# Editing a minibinder against a C39 peptidase

The surface covered by the binder ran from a helical patch of the target, across a leucine-bearing loop and several strand residues, to loops presenting a phenylalanine and a methionine. Nonpolar side chains lay among charged residues and backbone groups available for hydrogen bonding. The target was a bacteriocin-processing C39 peptidase from Desulfomicrobium, and the sequence used may represent just one domain.

Target sequence: MVGCVQRPAFQPDREITARTVRLEVPFIPQTQNNDCGPSALAAVLAFHGRDVSLDEVTRRVFTPVLERTLLPDMENYARSLGFSTRSGRGDPVLLRDWINAGNPVILMLNMGGRMFSQGHYVVVYGHDPDGFLMHIGTRAEMYLPDQALLEGWEPMNRLYLVVE

The binder had 80 residues and laid two helices, joined by an acidic loop, across this surface.

Starting binder sequence: DDEEEEEMMEEIMKAFRNSLIFKFENGLHWLYKQKEDDDDDDDDEEEDKRERLKELAEEFKKKIEKAQEELKKFLKKFLQ

The predicted pose of the binder on its target:
Amino acid sequence: MVGCVQRPAFQPDREITARTVRLEVPFIPQTQNNDCGPSALAAVLAFHGRDVSLDEVTRRVFTPVLERTLLPDMENYARSLGFSTRSGRGDPVLLRDWINAGNPVILMLNMGGRMFSQGHYVVVYGHDPDGFLMHIGTRAEMYLPDQALLEGWEPMNRLYLVVE
Amino acid sequence: DDEEEEEMMEEIMKAFRNSLIFKFENGLHWLYKQKEDDDDDDDDEEEDKRERLKELAEEFKKKIEKAQEELKKFLKKFLQ
Repeated sequence: MVGCVQRPAFQPDREITARTVRLEVPFIPQTQNNDCGPSALAAVLAFHGRDVSLDEVTRRVFTPVLERTLLPDMENYARSLGFSTRSGRGDPVLLRDWINAGNPVILMLNMGGRMFSQGHYVVVYGHDPDGFLMHIGTRAEMYLPDQALLEGWEPMNRLYLVVE
Repeated sequence: DDEEEEEMMEEIMKAFRNSLIFKFENGLHWLYKQKEDDDDDDDDEEEDKRERLKELAEEFKKKIEKAQEELKKFLKKFLQ
């Protein structure tokens, strides 16, 4: 059966409490259906004080023939600007550690079903004891509990990218 | 009826294409990361790395298009 799509159960409006940790990552909404990678990277660069327009980031990391952004292009571009990068296989403890150290984390989540995957880049910028705060696409300040995050992240080999 | 079948076929081909592109994105990162761990190539310019990835994407796109055509042929025969 085609078209059975499983999506993470994003929660808007998660209450901010004394146990919430947040980084002030600007929300840079994607402007097209497929530029979530450039949007995520632009937000992280802006967070680190490097203001590069979304158009320029897109030109440097977006691959038109695929209508997608390859993570190596994002990493290579960030390094060319003088940043260090880390990428690999993570977990929720690693995410909290990076955020506590002052670094937002770019992830790819499966927004599709089991038969037909659909990856989306998101910027995880905060957490509380039960889950994570993130910007996704055209939606800011969305929340996923740990388990819901893992369900979308595991099919992506729990790949993460940190620009530091 | 024929319009509904064409619409369903287009949705299947779109989902198939997107899934293949996604798996390429994910698989490429692992291969690229392993290469980086085995060999420190900081000497390469960002522009050269960018161009090599574009060329790989072009080759992959050609293979996706061929696979889509074969799948479409198969589904049309199966749905007769």

Binding was never measured, and all structures and outcomes described here were computed. A script chose the edits and applied them to the best design so far, called the incumbent.

## 1. F22L/A57G/F60Q

These edits touched both binder helices. In helix 1, Phe22 rested against target Ser117 and Gly119. In helix 2, Ala57 met target Leu66, which Phe60 only grazed.

The mutant ranked far lower than the starting design and could not be placed reliably on the target. Glycine tends to destabilize helices, and replacing two phenylalanines may have disturbed packing, but the three effects could not be separated.

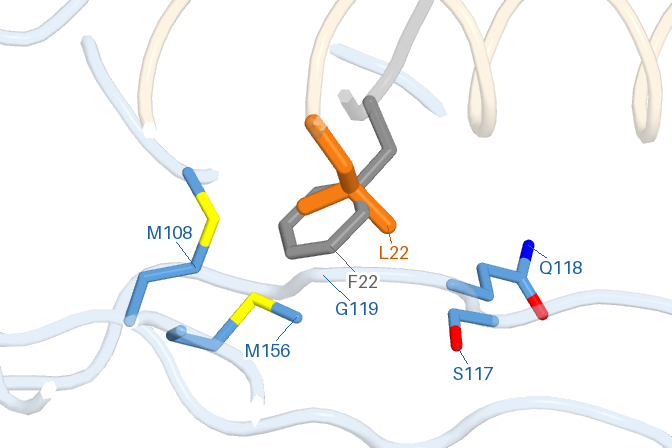
The F22L edit, with the old side chain in gray, the new one in orange, and target Met108, Ser117, Gln118, Gly119 and Met156 in blue. In every panel, a dashed line is a polar contact in that particular model; the text counts only contacts that most of the models share.

## 2. F24T

Binder Phe24, in helix 1, lay against Leu66 and Leu70 of a target loop. With threonine in its place, the modelled interface deteriorated sharply, and the edit was discarded.

No dependable binding arrangement emerged. Threonine is small and partly polar, so it probably could not cover the two leucines as the aromatic ring had.

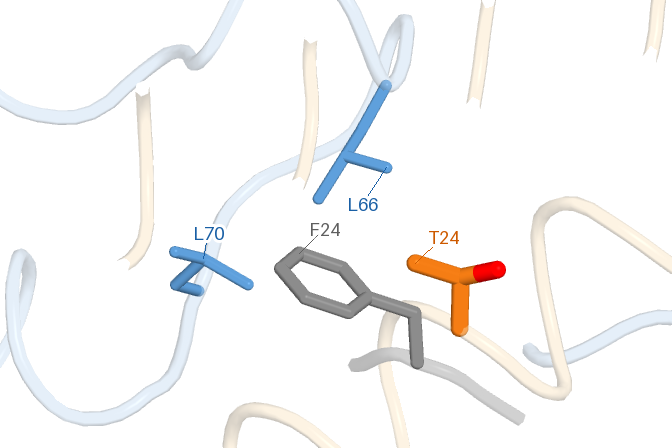
The F24T edit beside target Leu66 and Leu70.

## 3. K33R/R50Y

Binder Lys33, in helix 1, only brushed target Ser87. Arg50, in helix 2, was much more involved: it hydrogen-bonded to the backbone of target Arg59, Arg60 and Phe62, lay against Arg60 and Val61, and formed a salt bridge with Asp73.

This mutant ranked lower than the incumbent, and its position on the target was uncertain. Both edits could have contributed, though R50Y was the more suspicious, since tyrosine has neither arginine's charge nor its array of hydrogen-bond donors.

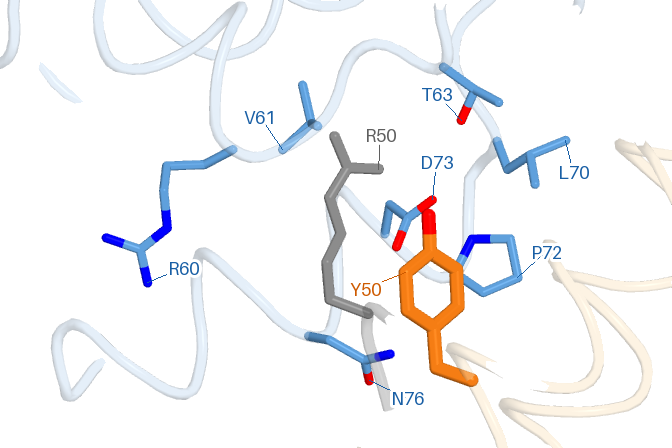
R50Y laid onto the earlier design's pose, with target Arg60, Val61, Thr63, Leu70, Pro72, Asp73 and Asn76.

## 4. A15K/K33R/E36Y

In binder helix 1, Ala15 touched target Phe116 and Lys33 skimmed target Ser87. Glu36, in the connecting loop, paired with target Arg79 but also sat near the like charge of target Glu75.

The ranking was essentially unchanged, so the starting design remained the incumbent. Lys15 still touched Phe116, Arg33 hydrogen-bonded to the Ser87 backbone, and Tyr36 had no lasting contact with the target. Removing Glu36 gave up both an attraction and a repulsion, which may have roughly cancelled.

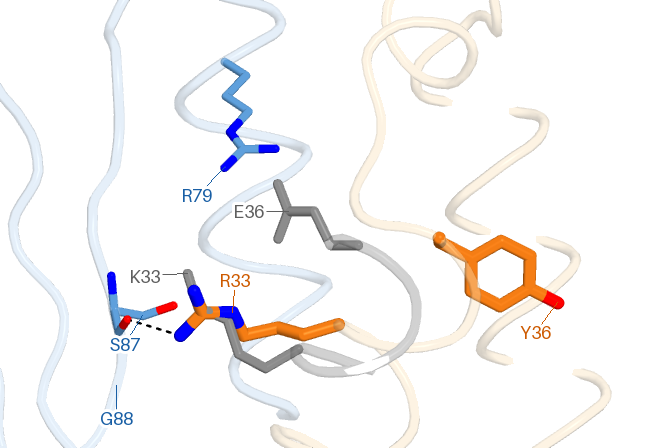
K33R and E36Y, shown with target Arg79, Ser87 and Gly88.

## 5. I12K/E36D/R50H

Binder Ile12, in helix 1, made no persistent target contact. Glu36 lay near target Glu75 and Arg79, while Arg50 held target Asp73 and the backbone around Arg60.

The mutant fell far below the incumbent, with no trustworthy placement. Histidine is shorter than arginine and usually neutral, so it plausibly failed to sustain that network. The new charge at position 12 or the shorter acid at 36 could also have mattered.

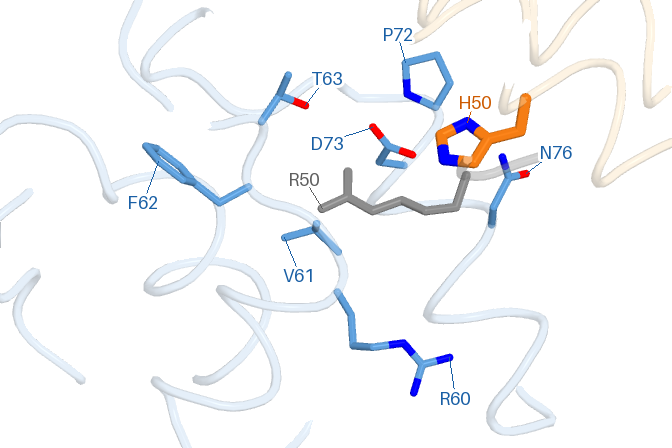
R50H superimposed on the earlier design's pose, among target Arg60, Val61, Phe62, Thr63, Pro72, Asp73 and Asn76.

## 6. R50I

Here binder Arg50, the partner of target Asp73 and the nearby backbone, was changed alone. The modelled interface deteriorated severely, and arginine stayed.

The prediction no longer settled on a bound position. Isoleucine's side chain offers neither hydrogen bonds nor charge, suggesting that nonpolar bulk could not replace arginine's long, charged reach. That reading also fitted the tyrosine and histidine mutants.

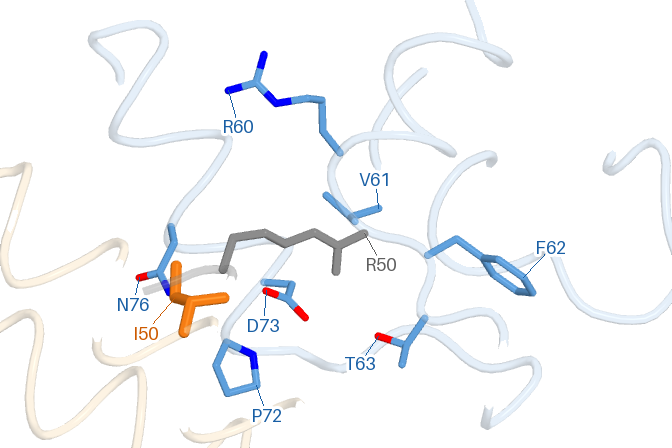
R50I laid onto the earlier design's pose, with target Arg60, Val61, Phe62, Thr63, Pro72, Asp73 and Asn76.

## 7. F22A/E36Y

Binder Phe22 leaned on target Ser117 and Gly119, and loop residue Glu36 faced target Glu75 and Arg79. The mutant ranked higher and became the incumbent, carrying both edits forward.

Ala22 now touched target Met156, while Tyr36 found no steady partner. Binder Leu28 gained contact with target Pro72, and binder Glu25 lost contact with target Leu70. Removing the bulky ring may have let helix 1 settle differently. E36Y had appeared in the neutral mutant 4, which pointed toward F22A, but neither edit was tested alone. The earlier F22L, accompanied by two other edits, could not settle the question of size.

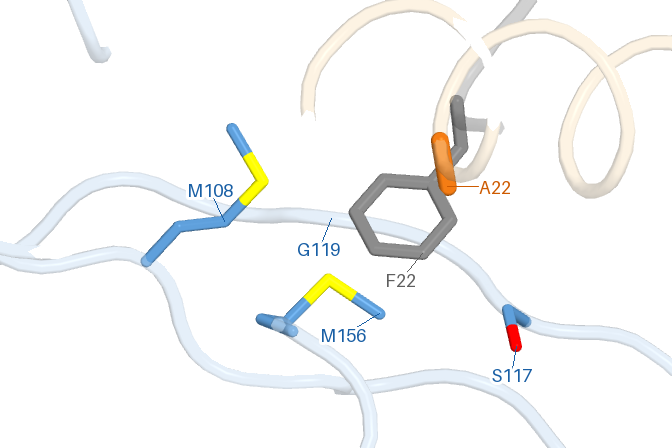
The F22A edit near target Met108, Ser117, Gly119 and Met156.

## 8. A15E/Y32A/E46Q

In binder helix 1, Ala15 touched target Phe116, and Tyr32 covered target Pro72 while hydrogen-bonding to Asn76. Glu46, in helix 2, formed a salt bridge with target Arg60 and contacted Asn76 and Ser80.

This combination ranked far lower and was dropped. With no reliable complex to inspect, the likely costs were the missing tyrosine ring and the neutralized salt bridge, although an acid beside target Phe116 might also have been unfavorable.

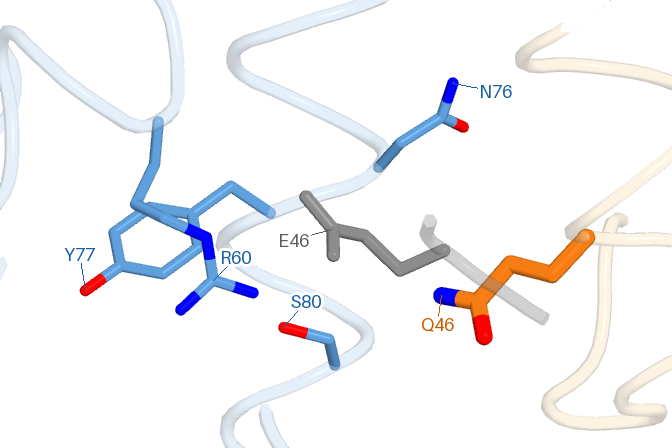
E46Q superimposed on the earlier design's pose, beside target Arg60, Asn76, Tyr77 and Ser80.

## 9. S19N/E25L/H29T

All three edits lay in binder helix 1. Ser19 touched target Phe116 and hydrogen-bonded to the Ser117 backbone. Glu25 rested on target Met108, and His29 on target Leu71, Ser87 and Leu159.

A large deterioration of the modelled interface left the incumbent in place. The mutant had no well-defined placement. Threonine may have been too short to fill the histidine's site, but any of the edits could have been responsible.

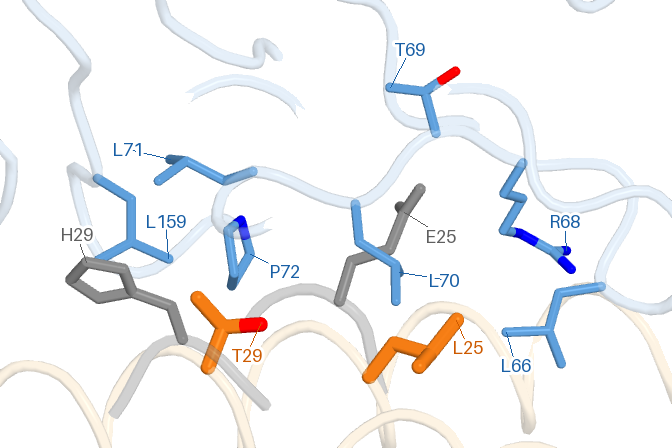
E25L and H29T, with target Leu66, Arg68, Thr69, Leu70, Leu71, Pro72 and Leu159.

## 10. I21M

Binder Ile21, in helix 1, lay against target Arg68. The methionine mutant ranked far lower and was not kept.

It could not be positioned with confidence, and the old contact did little to explain so large a loss. Perhaps the site needed isoleucine's compact, branched shape as well as its hydrophobicity.

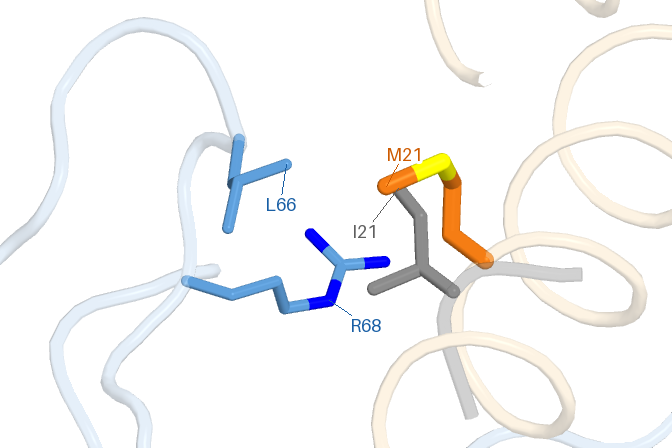
The I21M edit beside target Leu66 and Arg68.

## 11. E25Q

This edit turned binder Glu25, which touched target Met108 from helix 1, into its neutral amide. The modelled interface improved, and the mutant became the incumbent.

Gln25 hydrogen-bonded to target Asp35 and the Thr69 backbone while contacting Arg68 and Met108. Binder Ile21 also regained contact with target Leu66. The likely explanation was that glutamine can donate a hydrogen bond to an aspartate, whereas glutamate, of nearly the same shape, would repel it.

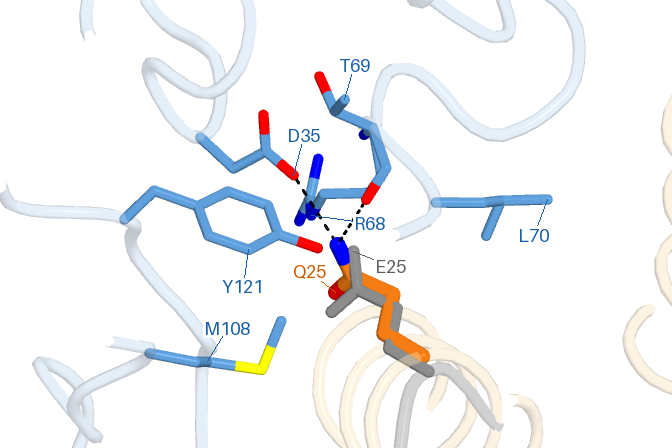
E25Q among target Asp35, Arg68, Thr69, Leu70, Met108 and Tyr121.

## 12. K33R

In this incumbent, binder Lys33 hydrogen-bonded to the backbone of Ser87 in a target strand. Substituting arginine left the ranking about level, so lysine stayed.

Arg33 bonded to the same backbone, suggesting that either long, positive side chain could do the job.

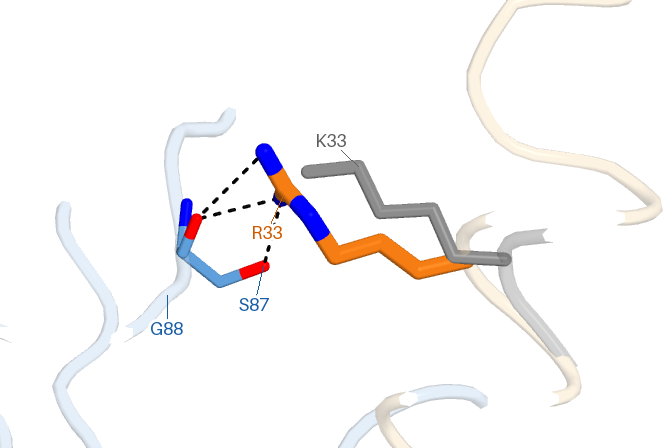
The K33R edit next to target Ser87 and Gly88.

## 13. R17Y/Q25L/A57V

Binder Arg17, in helix 1, formed a salt bridge with target Glu67 near the like-charged Arg68. Gln25 bonded to target Asp35 and Thr69, and Ala57, in helix 2, touched target Leu66.

The mutant ranked far below the incumbent and was set aside. It adopted a different pose, in which Tyr17 grazed target Val65, Leu25 scarcely reached target Leu70, and Val57 met target Pro72. Losing the glutamine's hydrogen bonds was a plausible cause, as were the missing salt bridge and the added bulk at position 57.

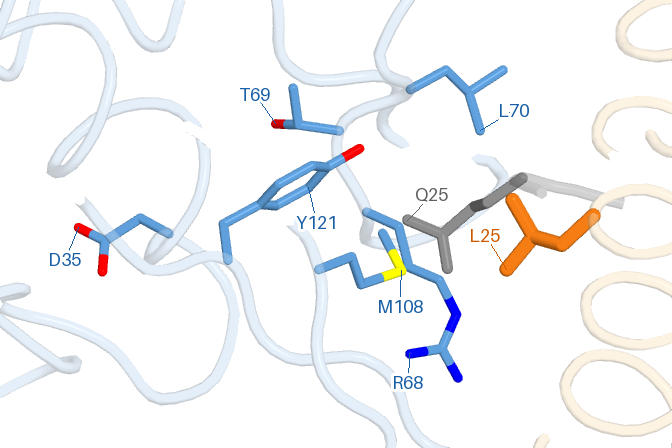
Q25L, shown with target Asp35, Arg68, Thr69, Leu70, Met108 and Tyr121.

## 14. A15K/S19D/N26V

Along binder helix 1, Ala15 and Ser19 touched target Phe116, Ser19 also hydrogen-bonded to target Ser117, and Asn26 rested on target Met156. The mutant ranked higher, and all three edits passed into the incumbent.

Lys15 and Asp19 kept the Phe116 contact, and Asp19 retained the bonds to the Ser117 backbone, though not to its side chain. Val26 reached both Met156 and Asn157 of the target. Binder Asn18 gained a hydrogen bond to target Gln118, while binder Ile21 lost target Leu66. Valine may have suited the nonpolar methionine better, but the gain could be assigned only to the combination.

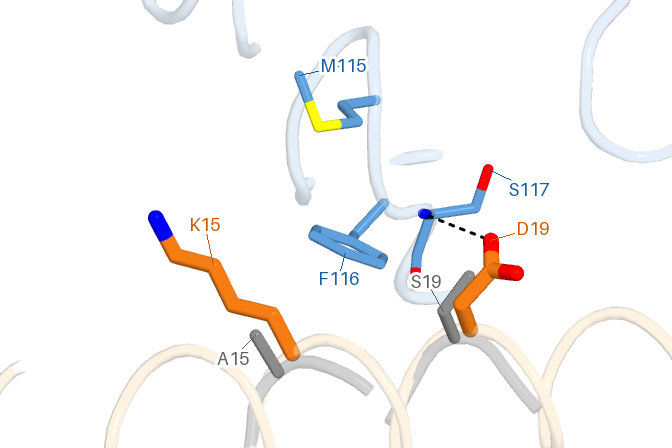
S19D and A15K beside target Met115, Phe116 and Ser117.

## 15. K49L

Binder Lys49, in helix 2, lay against target Asn76. Leucine made little difference to the modelled interface and was not adopted.

Leu49 touched the same asparagine, so this contact probably did not depend on lysine's charge.

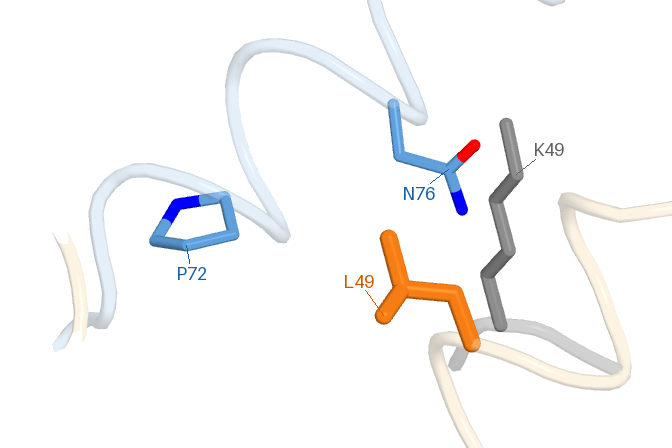
The K49L edit near target Pro72 and Asn76.

## 16. K33R

Binder Lys33 now formed a salt bridge with target Glu75 as well as a hydrogen bond to Ser87. The arginine mutant ranked about the same, and the incumbent stood.

Arg33 bonded to the Ser87 backbone without the salt bridge, and binder Ile21 again touched target Leu66. These changes were probably minor or offsetting.

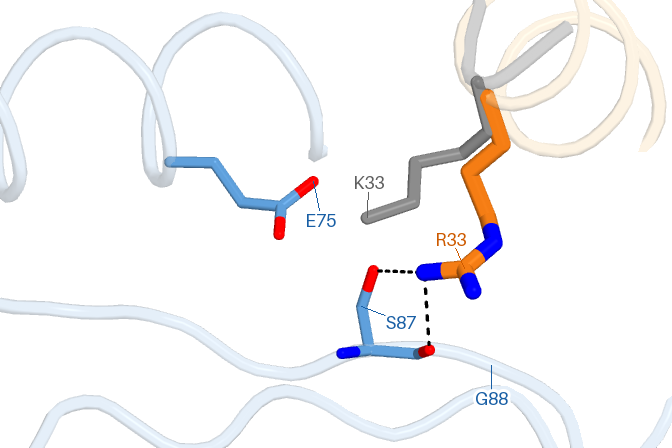
K33R, shown with target Glu75, Ser87 and Gly88.

## What the predictions favored

The best design was mutant 14, which carried A15K/S19D/F22A/E25Q/N26V/E36Y relative to the start. It ranked far higher than the starting design, and its interface was predicted with confidence.

Final binder sequence: DDEEEEEMMEEIMKKFRNDLIAKFQVGLHWLYKQKYDDDDDDDDEEEDKRERLKELAEEFKKKIEKAQEELKKFLKKFLQ

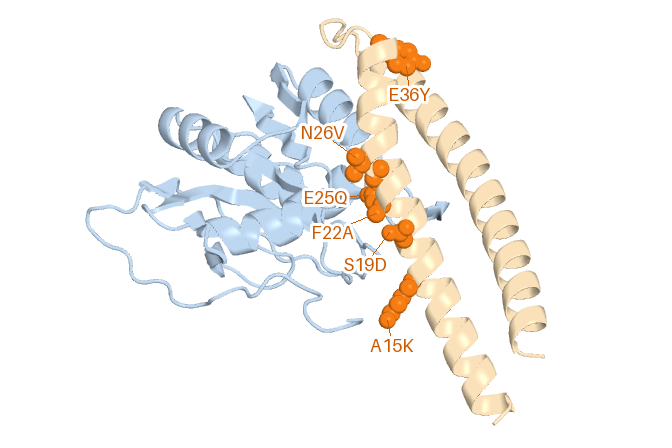
The final complex, with the target in pale blue, the binder in pale orange and side chains that differ from the start as orange spheres.

The clearest evidence came from single edits. The predictions favored arginine at binder position 50, reaching target Asp73 and the nearby backbone, and phenylalanine at 24, covering target Leu66 and Leu70. They also favored branched isoleucine at 21 against target Arg68, and a neutral hydrogen-bond donor, glutamine, at 25 facing target Asp35.

Combined edits gave weaker support for a small residue at binder position 22 and a nonpolar one at 26, both beside target Met156, and for keeping binder His29, Tyr32, Glu46 and Ala57. Position 33 accepted lysine or arginine, and position 49 lysine or leucine.

For predicted binding, the changes to avoid were replacing binder Arg50 with an uncharged residue, making Phe24 small and polar, treating methionine as interchangeable with Ile21, and leaving an acid at position 25.